The target was bacterial methylglyoxal synthase.

Target sequence: MELTKNIAIVAHDNCKKTMLEFVDCHFDILVNHNLYGTGTTGSMVEKLLFEKEDAAGATQFAGVHKMKSGPLGGDQQLGGLIADGKIDVLLFFWDPMEPQPHDVDVKALLRLAVLYNIPTASNRSSADFLISSPLFNSEYTIAECRYGK

Starting minibinder sequence: GYSEEELDEIEIQVARAIAKLEDPEIKLEAVSTFFNLIKLMLMGGDIDKIVEEMKELLEEIEAQ

This is the structural model for those sequences.
Amino acid sequence: MELTKNIAIVAHDNCKKTMLEFVDCHFDILVNHNLYGTGTTGSMVEKLLFEKEDAAGATQFAGVHKMKSGPLGGDQQLGGLIADGKIDVLLFFWDPMEPQPHDVDVKALLRLAVLYNIPTASNRSSADFLISSPLFNSEYTIAECRYGK
Amino acid sequence: GYSEEELDEIEIQVARAIAKLEDPEIKLEAVSTFFNLIKLMLMGGDIDKIVEEMKELLEEIEAQ
């Protein structure tokens, strides 16, 4: 992956506030990267970053690449981007307090991220560690994941 | 019937083959099929049918 990262940002409804807090905390890093967001999450993140950039007097942020919402096929769009090598980092905050991550779509997307060895964070703490890593601030080659051999 | 190990092997082969496709439209179509097969697998679908469909998908990809 290059120095400028392609970062996918996905959050279930009850995790959207936590995702926005993460984005707010790291806006100075995130505005320099290519952001992909699903549905409402993508729009909320974009609005927040434009507001933060305006307050800072900067104009470098190009917006968020918006995908469809999960029910409208956003997970398939994201899966295609992952398989095409277009996603460097997946930030996917899912809600464990729903009866299950019952959405087969959630499990399938996370499985694809493992199969393609994409750095993934599913909670605020992991996302903080990931974005603060020296590896995030470098060119990094994702190794092909080898199961079985 | 197919084993779980055979399912794991064909799944990885399909994932790798999709990554090598250059045509974006063909790749998106292949990913869509692959993603639906993964969903069927996670829902406890018939392993033999899933492996057969993954093998057919792999053959279609390799014919590109």
């Amino acid at each position: 992956m290059e120095l400028t990262k392609n970062i996918a940002i996905v959050a279930h409804d009850n995790c959207k506030k936590t995702m926005l807090e993460f984005v707010d905390c790291h806006f100075d890093i995130l505005v320099n990267h290519n952001l992909y967001g699903t549905g409402t999450t993508g729009s909320m993140v974009e609005k927040l970053l434009f507001e933060k950039e305006d307050a800072a007097g900067a104009t470098q942020f190009a917006g968020v690449h918006k995908m469809k919402s999960g029910p409208l096929g956003g997970d398939q769009q994201l899966g295609g981007l992952i398989a095409d090598g277009k996603i460097d980092v997946l930030l996917f905050f899912w809600d464990p307090m729903e009866p299950q991550p019952h959405d087969v779509d959630v499990k399938a997307l996370l499985r694809l991220a493992v199969l393609y060895n994409i750095p993934t964070a599913s909670n605020r703490s992991s996302a903080d560690f990931l974005i603060s890593s020296p590896l995030f601030n470098s060119e990094y080659t994702i190794a092909e994941c080898r199961y079985g051999k | 019937g197919y084993s779980e190990e055979e399912l794991d092997e064909i799944e990885i082969q399909v994932a790798r083959a999709i990554a090598k496709l250059e045509d974006p439209e063909i790749k998106l179509e292949a990913v869509s099929t692959f993603f639906n097969l993964i969903k069927l697998m996670l829902m406890g679908g018939d392993i033999d049918k899933i492996v057969e469909e993954m093998k057919e998908l792999l053959e279609e990809i390799e014919a590109q």

All structures and changes in binding described here were computed, not measured.

The first variant, F34->Y + K39->R in the binder's second helix, was predicted to be very damaging. In the starting design, F34 lay against target L112 and L115, while K39 formed salt bridges with target D75 and D105. The variant could not be placed reliably on the target. A hydroxyl among leucines may have been costly, but its effect could not be separated from that of the bulkier arginine.

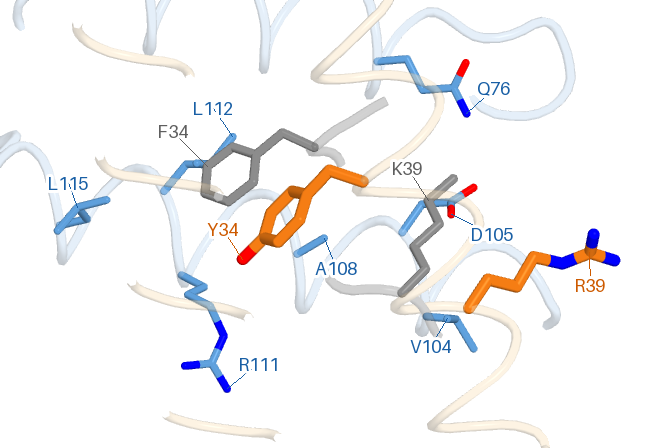
F34->Y + K39->R near target D105, L112 and L115, with old side chains in gray, new ones in orange and target residues in blue. The close-ups each come from a single predicted structure, whose polar contacts are dashed; the text follows the consensus of the predictions, so the two can differ.

With D8->F + F35->W, the modelled interaction got stronger, and this variant became the incumbent. On the first helix, D8 had only grazed target R111, whereas F8 rested against R111, L115 and Y147, a surface suited to an aromatic ring. W35 kept the target partners of F35: D75, Q76, A108, L109 and L112. Binder E5 also reached target Y147, while V31 left target G79 and G80. Either substitution could have supplied the gain.

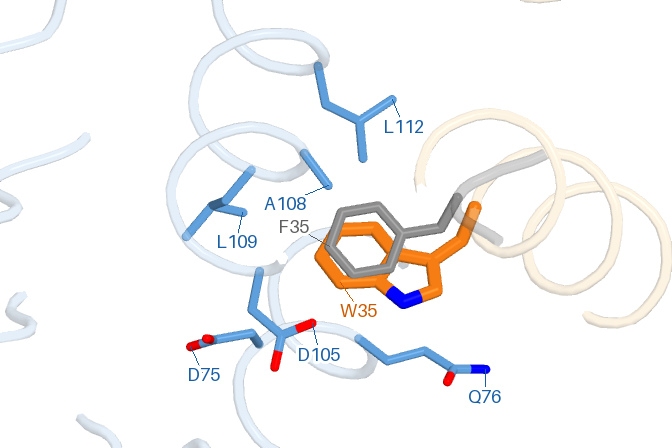
F35->W among target D75, Q76, A108, L109 and L112.

V31->I + M41->Y, both in the second helix, was predicted to be advantageous and was carried forward. V31 had touched target A83, and the larger isoleucine reached G80 and D84 as well. Y41 lay against target R111 as methionine had, offering a flat ring to the arginine. Elsewhere, binder W35 gained target G79, while S32 lost a hydrogen bond to target Q76. Fuller packing plausibly helped, though neither substitution was tested alone.

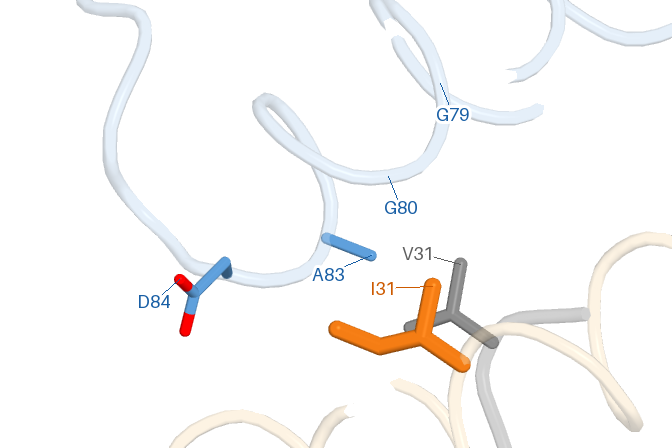
V31->I beside target G79, G80, A83 and D84.

A15->I + L42->A made the modelled interaction much weaker. In the incumbent, A15 on the first helix sat against target Y116 and hydrogen-bonded to it through the backbone, while L42 on the second covered target K107 and A108. No dependable arrangement emerged for the variant, so crowding at 15 and lost packing at 42 remained only possible causes.

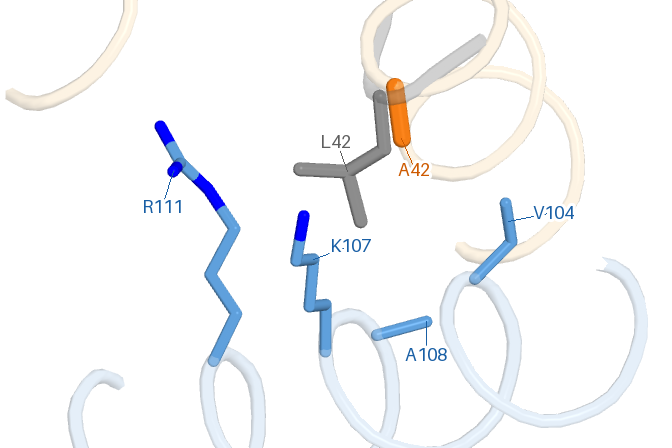
L42->A near target K107 and A108, with the variant laid onto the incumbent's pose.

The prediction for F8->Y + F34->Y was a large loss of binding strength. Y8 kept target L115 and Y147 but lost R111, and Y34 lay against target L112 and L115 instead of L112 and Y116. Each substitution added a hydroxyl to a largely nonpolar contact, where shedding water may have gone uncompensated. Both variants containing Y34 had now fared badly, which cast suspicion on it without isolating it.

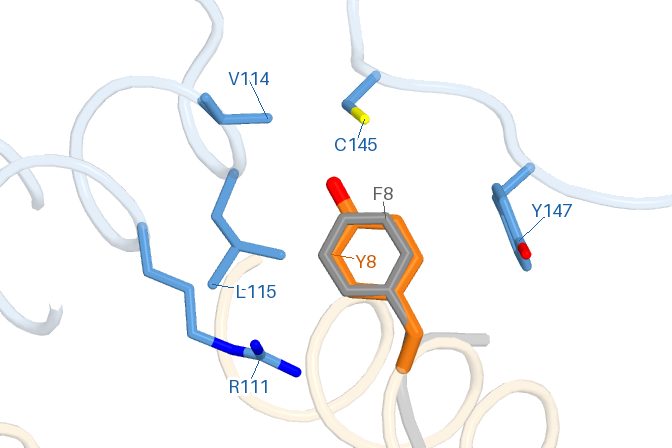
F8->Y near target R111, L115 and Y147.

E11->Y + K27->H was predicted to be strongly damaging. The substitutions removed a salt-bridging residue from each helix: E11 had paired with target R111, and K27 with target D84. Neither tyrosine nor a mostly neutral histidine would supply the missing charge, a likely explanation, although the variant's position on the target was unresolved.

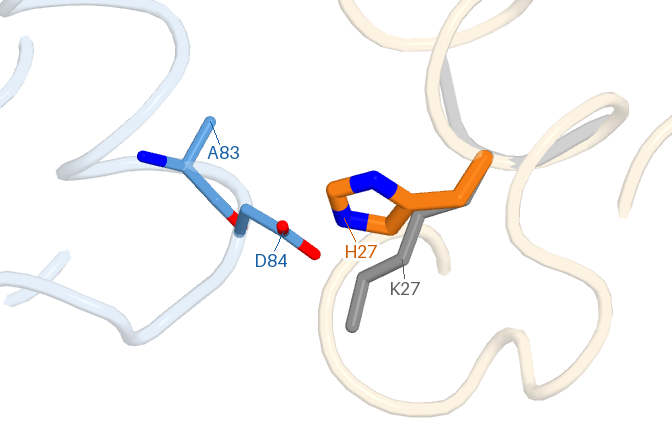
K27->H beside target A83 and D84, with the variant superimposed on the incumbent's pose.

With A15->I + R16->N, the modelled interaction became far weaker. I15 touched target L115 and Y116 but lacked alanine's backbone hydrogen bond to Y116. R16 had formed a salt bridge with target E144 and a hydrogen bond to the backbone of C145, whereas the short, neutral asparagine made no lasting contact. Binder E5 also lost target Y147. The missing polar interactions probably outweighed any added packing.

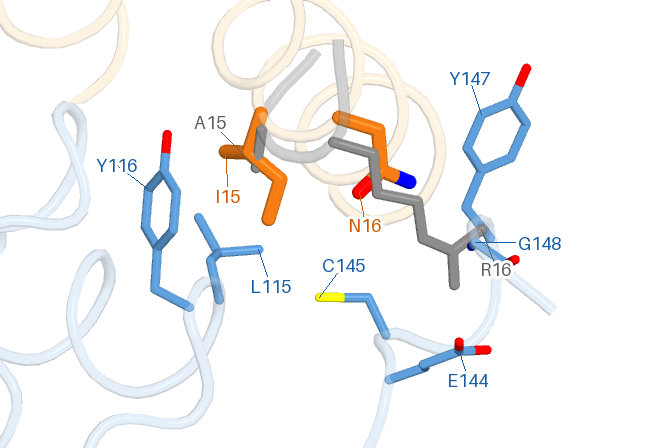
A15->I + R16->N near target L115, Y116, E144 and C145.

E11->D + A15->G greatly weakened the modelled interaction, and no reliable complex was obtained. Aspartate kept the charge of E11 but may have been too short to pair with target R111 and touch L115. Glycine removed the methyl group facing target Y116 and may also have loosened the first helix.

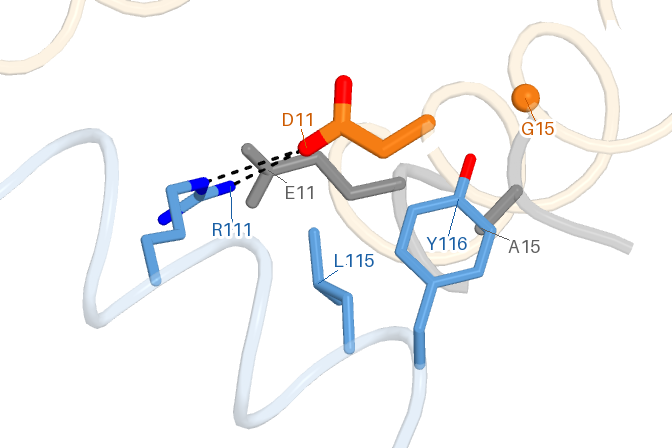
E11->D + A15->G beside target R111, L115 and Y116.

A19->Q + L42->F strengthened the modelled interaction and gave the next incumbent. A19, on the first helix, had made no consistent contact, but glutamine was long enough to hydrogen-bond to the backbone of target A83 and lie against Y116. F42 retained target K107 and A108 and added R111, which binder I38 now touched too. The new hydrogen bond, the broader packing or both could have accounted for the gain.

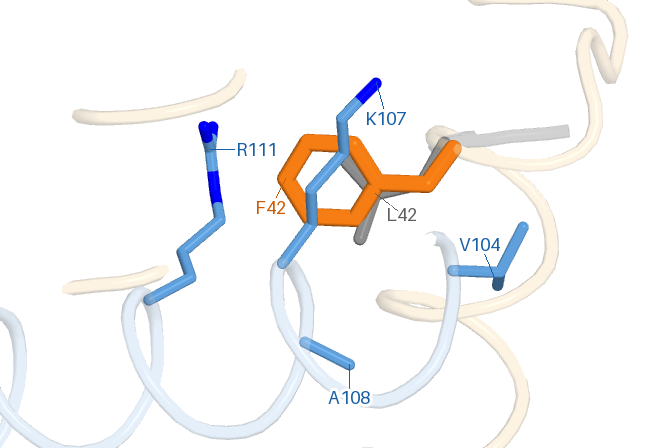
L42->F near target K107, A108 and R111.

For F8->Q + E11->Y, predicted binding was much weaker. F8 had by now settled against target R111, V114, L115, C145 and Y147, a patch that polar glutamine would probably cover poorly. Tyrosine at 11 again removed the charge paired with target R111. The variant's own contacts could not be established.

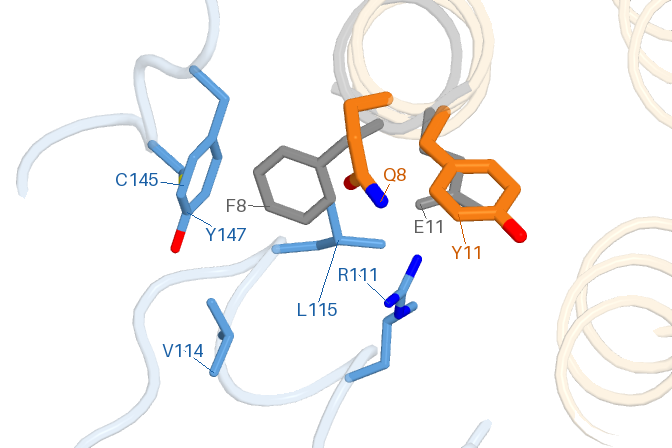
F8->Q + E11->Y among target R111, V114, L115, C145 and Y147.

A15->M + F42->M was predicted to be highly damaging and left the binder's placement uncertain. Methionine may have been too long for the space beside target Y116, and too flexible to replace the ring against target K107, A108 and R111. Both larger and smaller replacements for A15 had now accompanied large losses, though always with a second substitution.

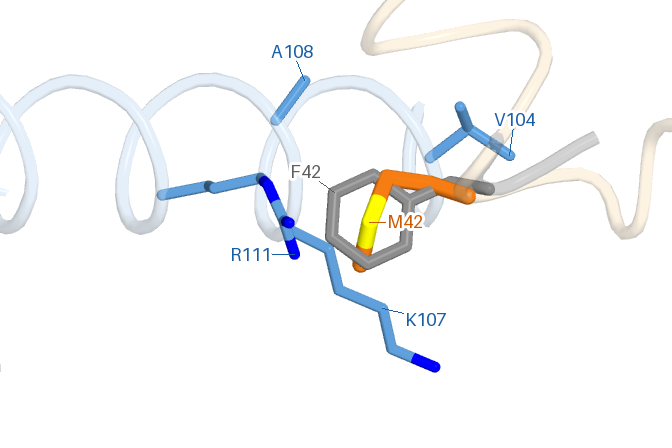
F42->M beside target K107, A108 and R111.

The modelled interaction weakened sharply with W35->S + I38->W. W35 had spanned two helical stretches of the target, touching D75, Q76 and G79 on one and A108, L109 and L112 on the other. One binder turn away, I38 had fitted against target A108, R111 and L112. Moving the bulk from 35 to 38 may have created both a cavity and a clash, but there was no trustworthy structure to confirm this.

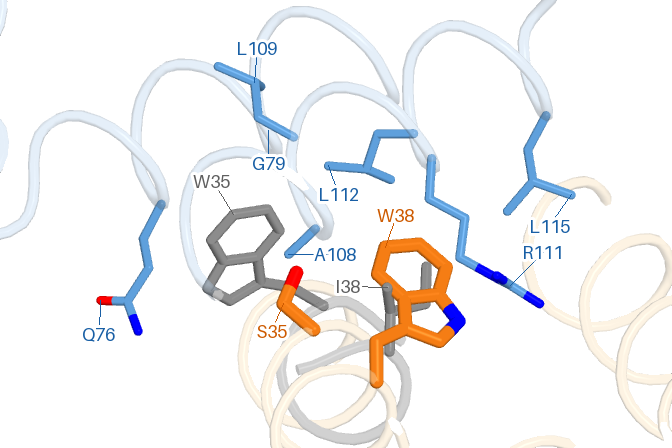
W35->S + I38->W near target Q76, G79, A108, R111 and L112.

I12->L + F42->Q was predicted to be damaging. On the first helix, L12 kept the contact with target C145 and added L115. Q42 still met target K107 and A108 but no longer R111. The loss of aromatic packing at 42 was the more evident explanation, although a cost from leucine could not be excluded.

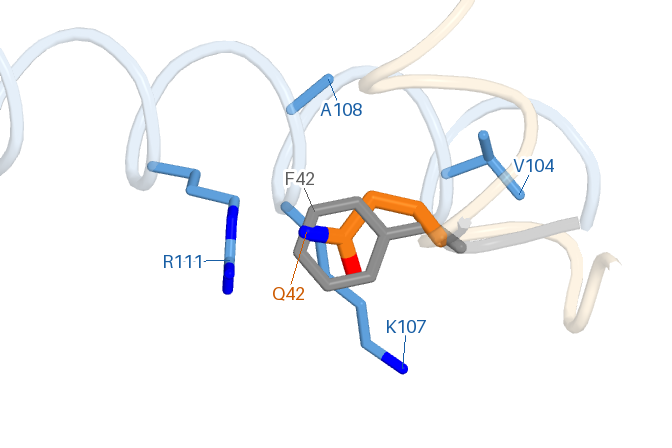
F42->Q near target V104, K107, A108 and R111.

Q19->F + K39->L gave a weaker modelled interaction. F19 stayed against target Y116 but could not make glutamine's hydrogen bond to the A83 backbone. L39 touched target V104 and D105 without lysine's salt bridge to the latter, and binder I12 lost target C145. At both substituted sites, nonpolar contact appeared to be a poor exchange for a matched polar interaction.

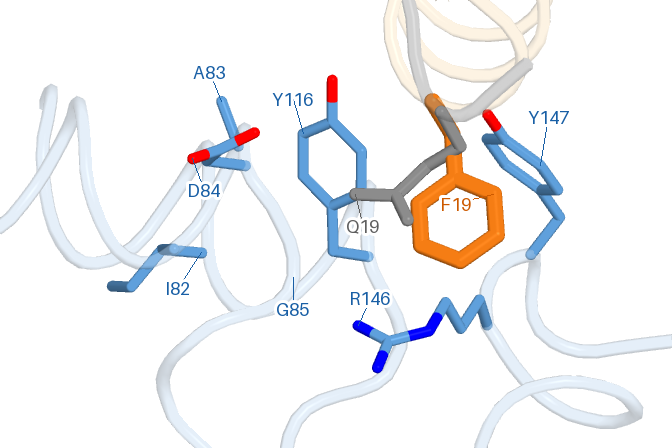
Q19->F beside target A83, D84, G85 and Y116.

Predicted binding weakened with W35->F + F42->L, which restored two starting residues. F35 lost target G79, and neither L42 nor binder I38 reached target R111. This suggested that at least one of the larger side chains contributed in the incumbent, presumably by covering more surface.

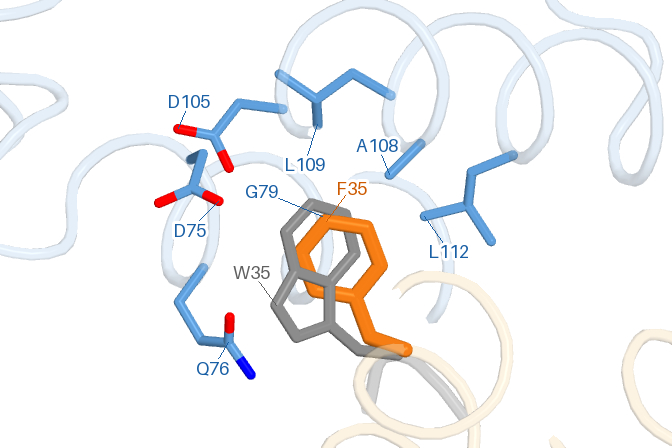
W35->F among target D75, Q76, G79, A108 and L112.

Q19->I + W35->D was computed to be damaging. I19 lay against target G85 and Y116 but lost the hydrogen bond to A83. D35 only brushed target Q76, A108 and L112, and brought a negative charge to a site bordered by target D75. The contacts did not explain why so drastic a change cost less than some conservative ones.

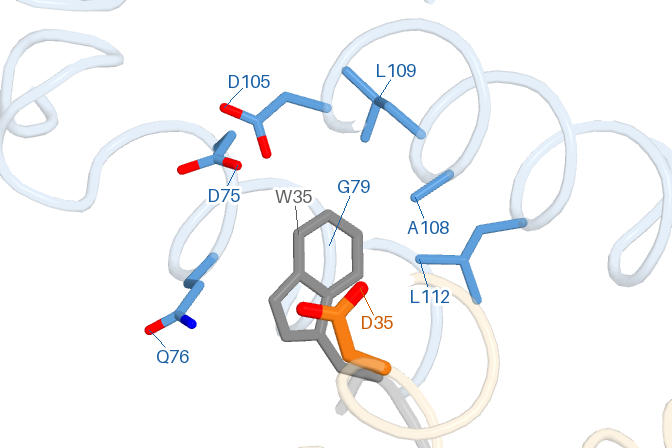
W35->D near target D75, Q76, A108 and L112.

With L7->D + W35->Y, the modelled interaction got much weaker. L7, on the first helix, had scarcely reached target R111, and D7 had no persistent partner. Y35 lost target G79 but kept the remaining packing and hydrogen-bonded to the side chain and backbone of D75. Binder N36 and K39 gained polar contacts with target Q76 and D75, respectively, while F8 lost target R111. These mixed changes did not account for the size of the loss, though aspartate may have destabilized the helix.

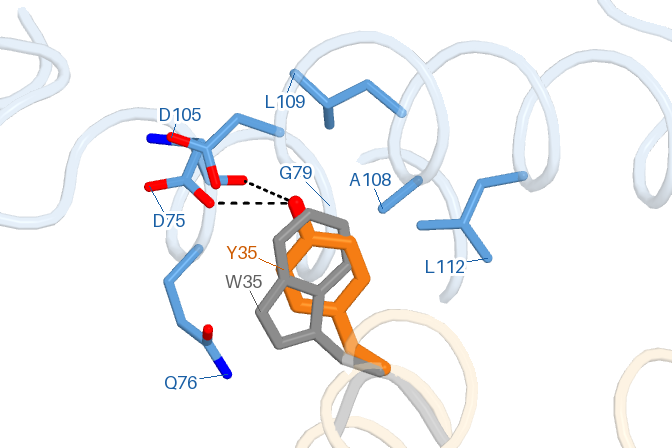
W35->Y beside target D75, Q76, G79 and L112.

The best design carried D8->F + A19->Q + V31->I + F35->W + M41->Y + L42->F. Its interface was modelled with confidence, and its predicted interaction was far stronger than that of the starting design.

Final sequence: GYSEEELFEIEIQVARAIQKLEDPEIKLEAISTFWNLIKLYFMGGDIDKIVEEMKELLEEIEAQ

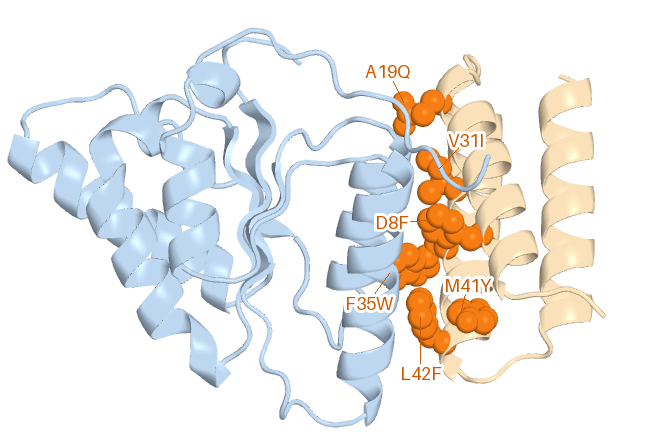
The final complex, with the target in pale blue, the binder in pale orange and side chains that differ from the start as orange spheres.

Overall, the predictions favored a binder that covered the target's K107 to Y116 stretch and its surroundings with large nonpolar side chains. These were phenylalanine at 8 against target L115 and Y147, tryptophan at 35 between target G79 and L112, and phenylalanine at 42 reaching target R111. Binder I31, F34, I38 and Y41 completed this surface, and alanine appeared to suit position 15 beside target Y116.

Around that core, the predictions favored matched polar groups: binder E11 with target R111, R16 with E144, K27 with D84, K39 with D105, and Q19 with the A83 backbone. They disfavored removing or shortening these groups, adding hydroxyls at 8 and 34, resizing A15, and shrinking the side chains at 35 and 42. Because substitutions were always made in pairs, each preference at a single position remained an inference.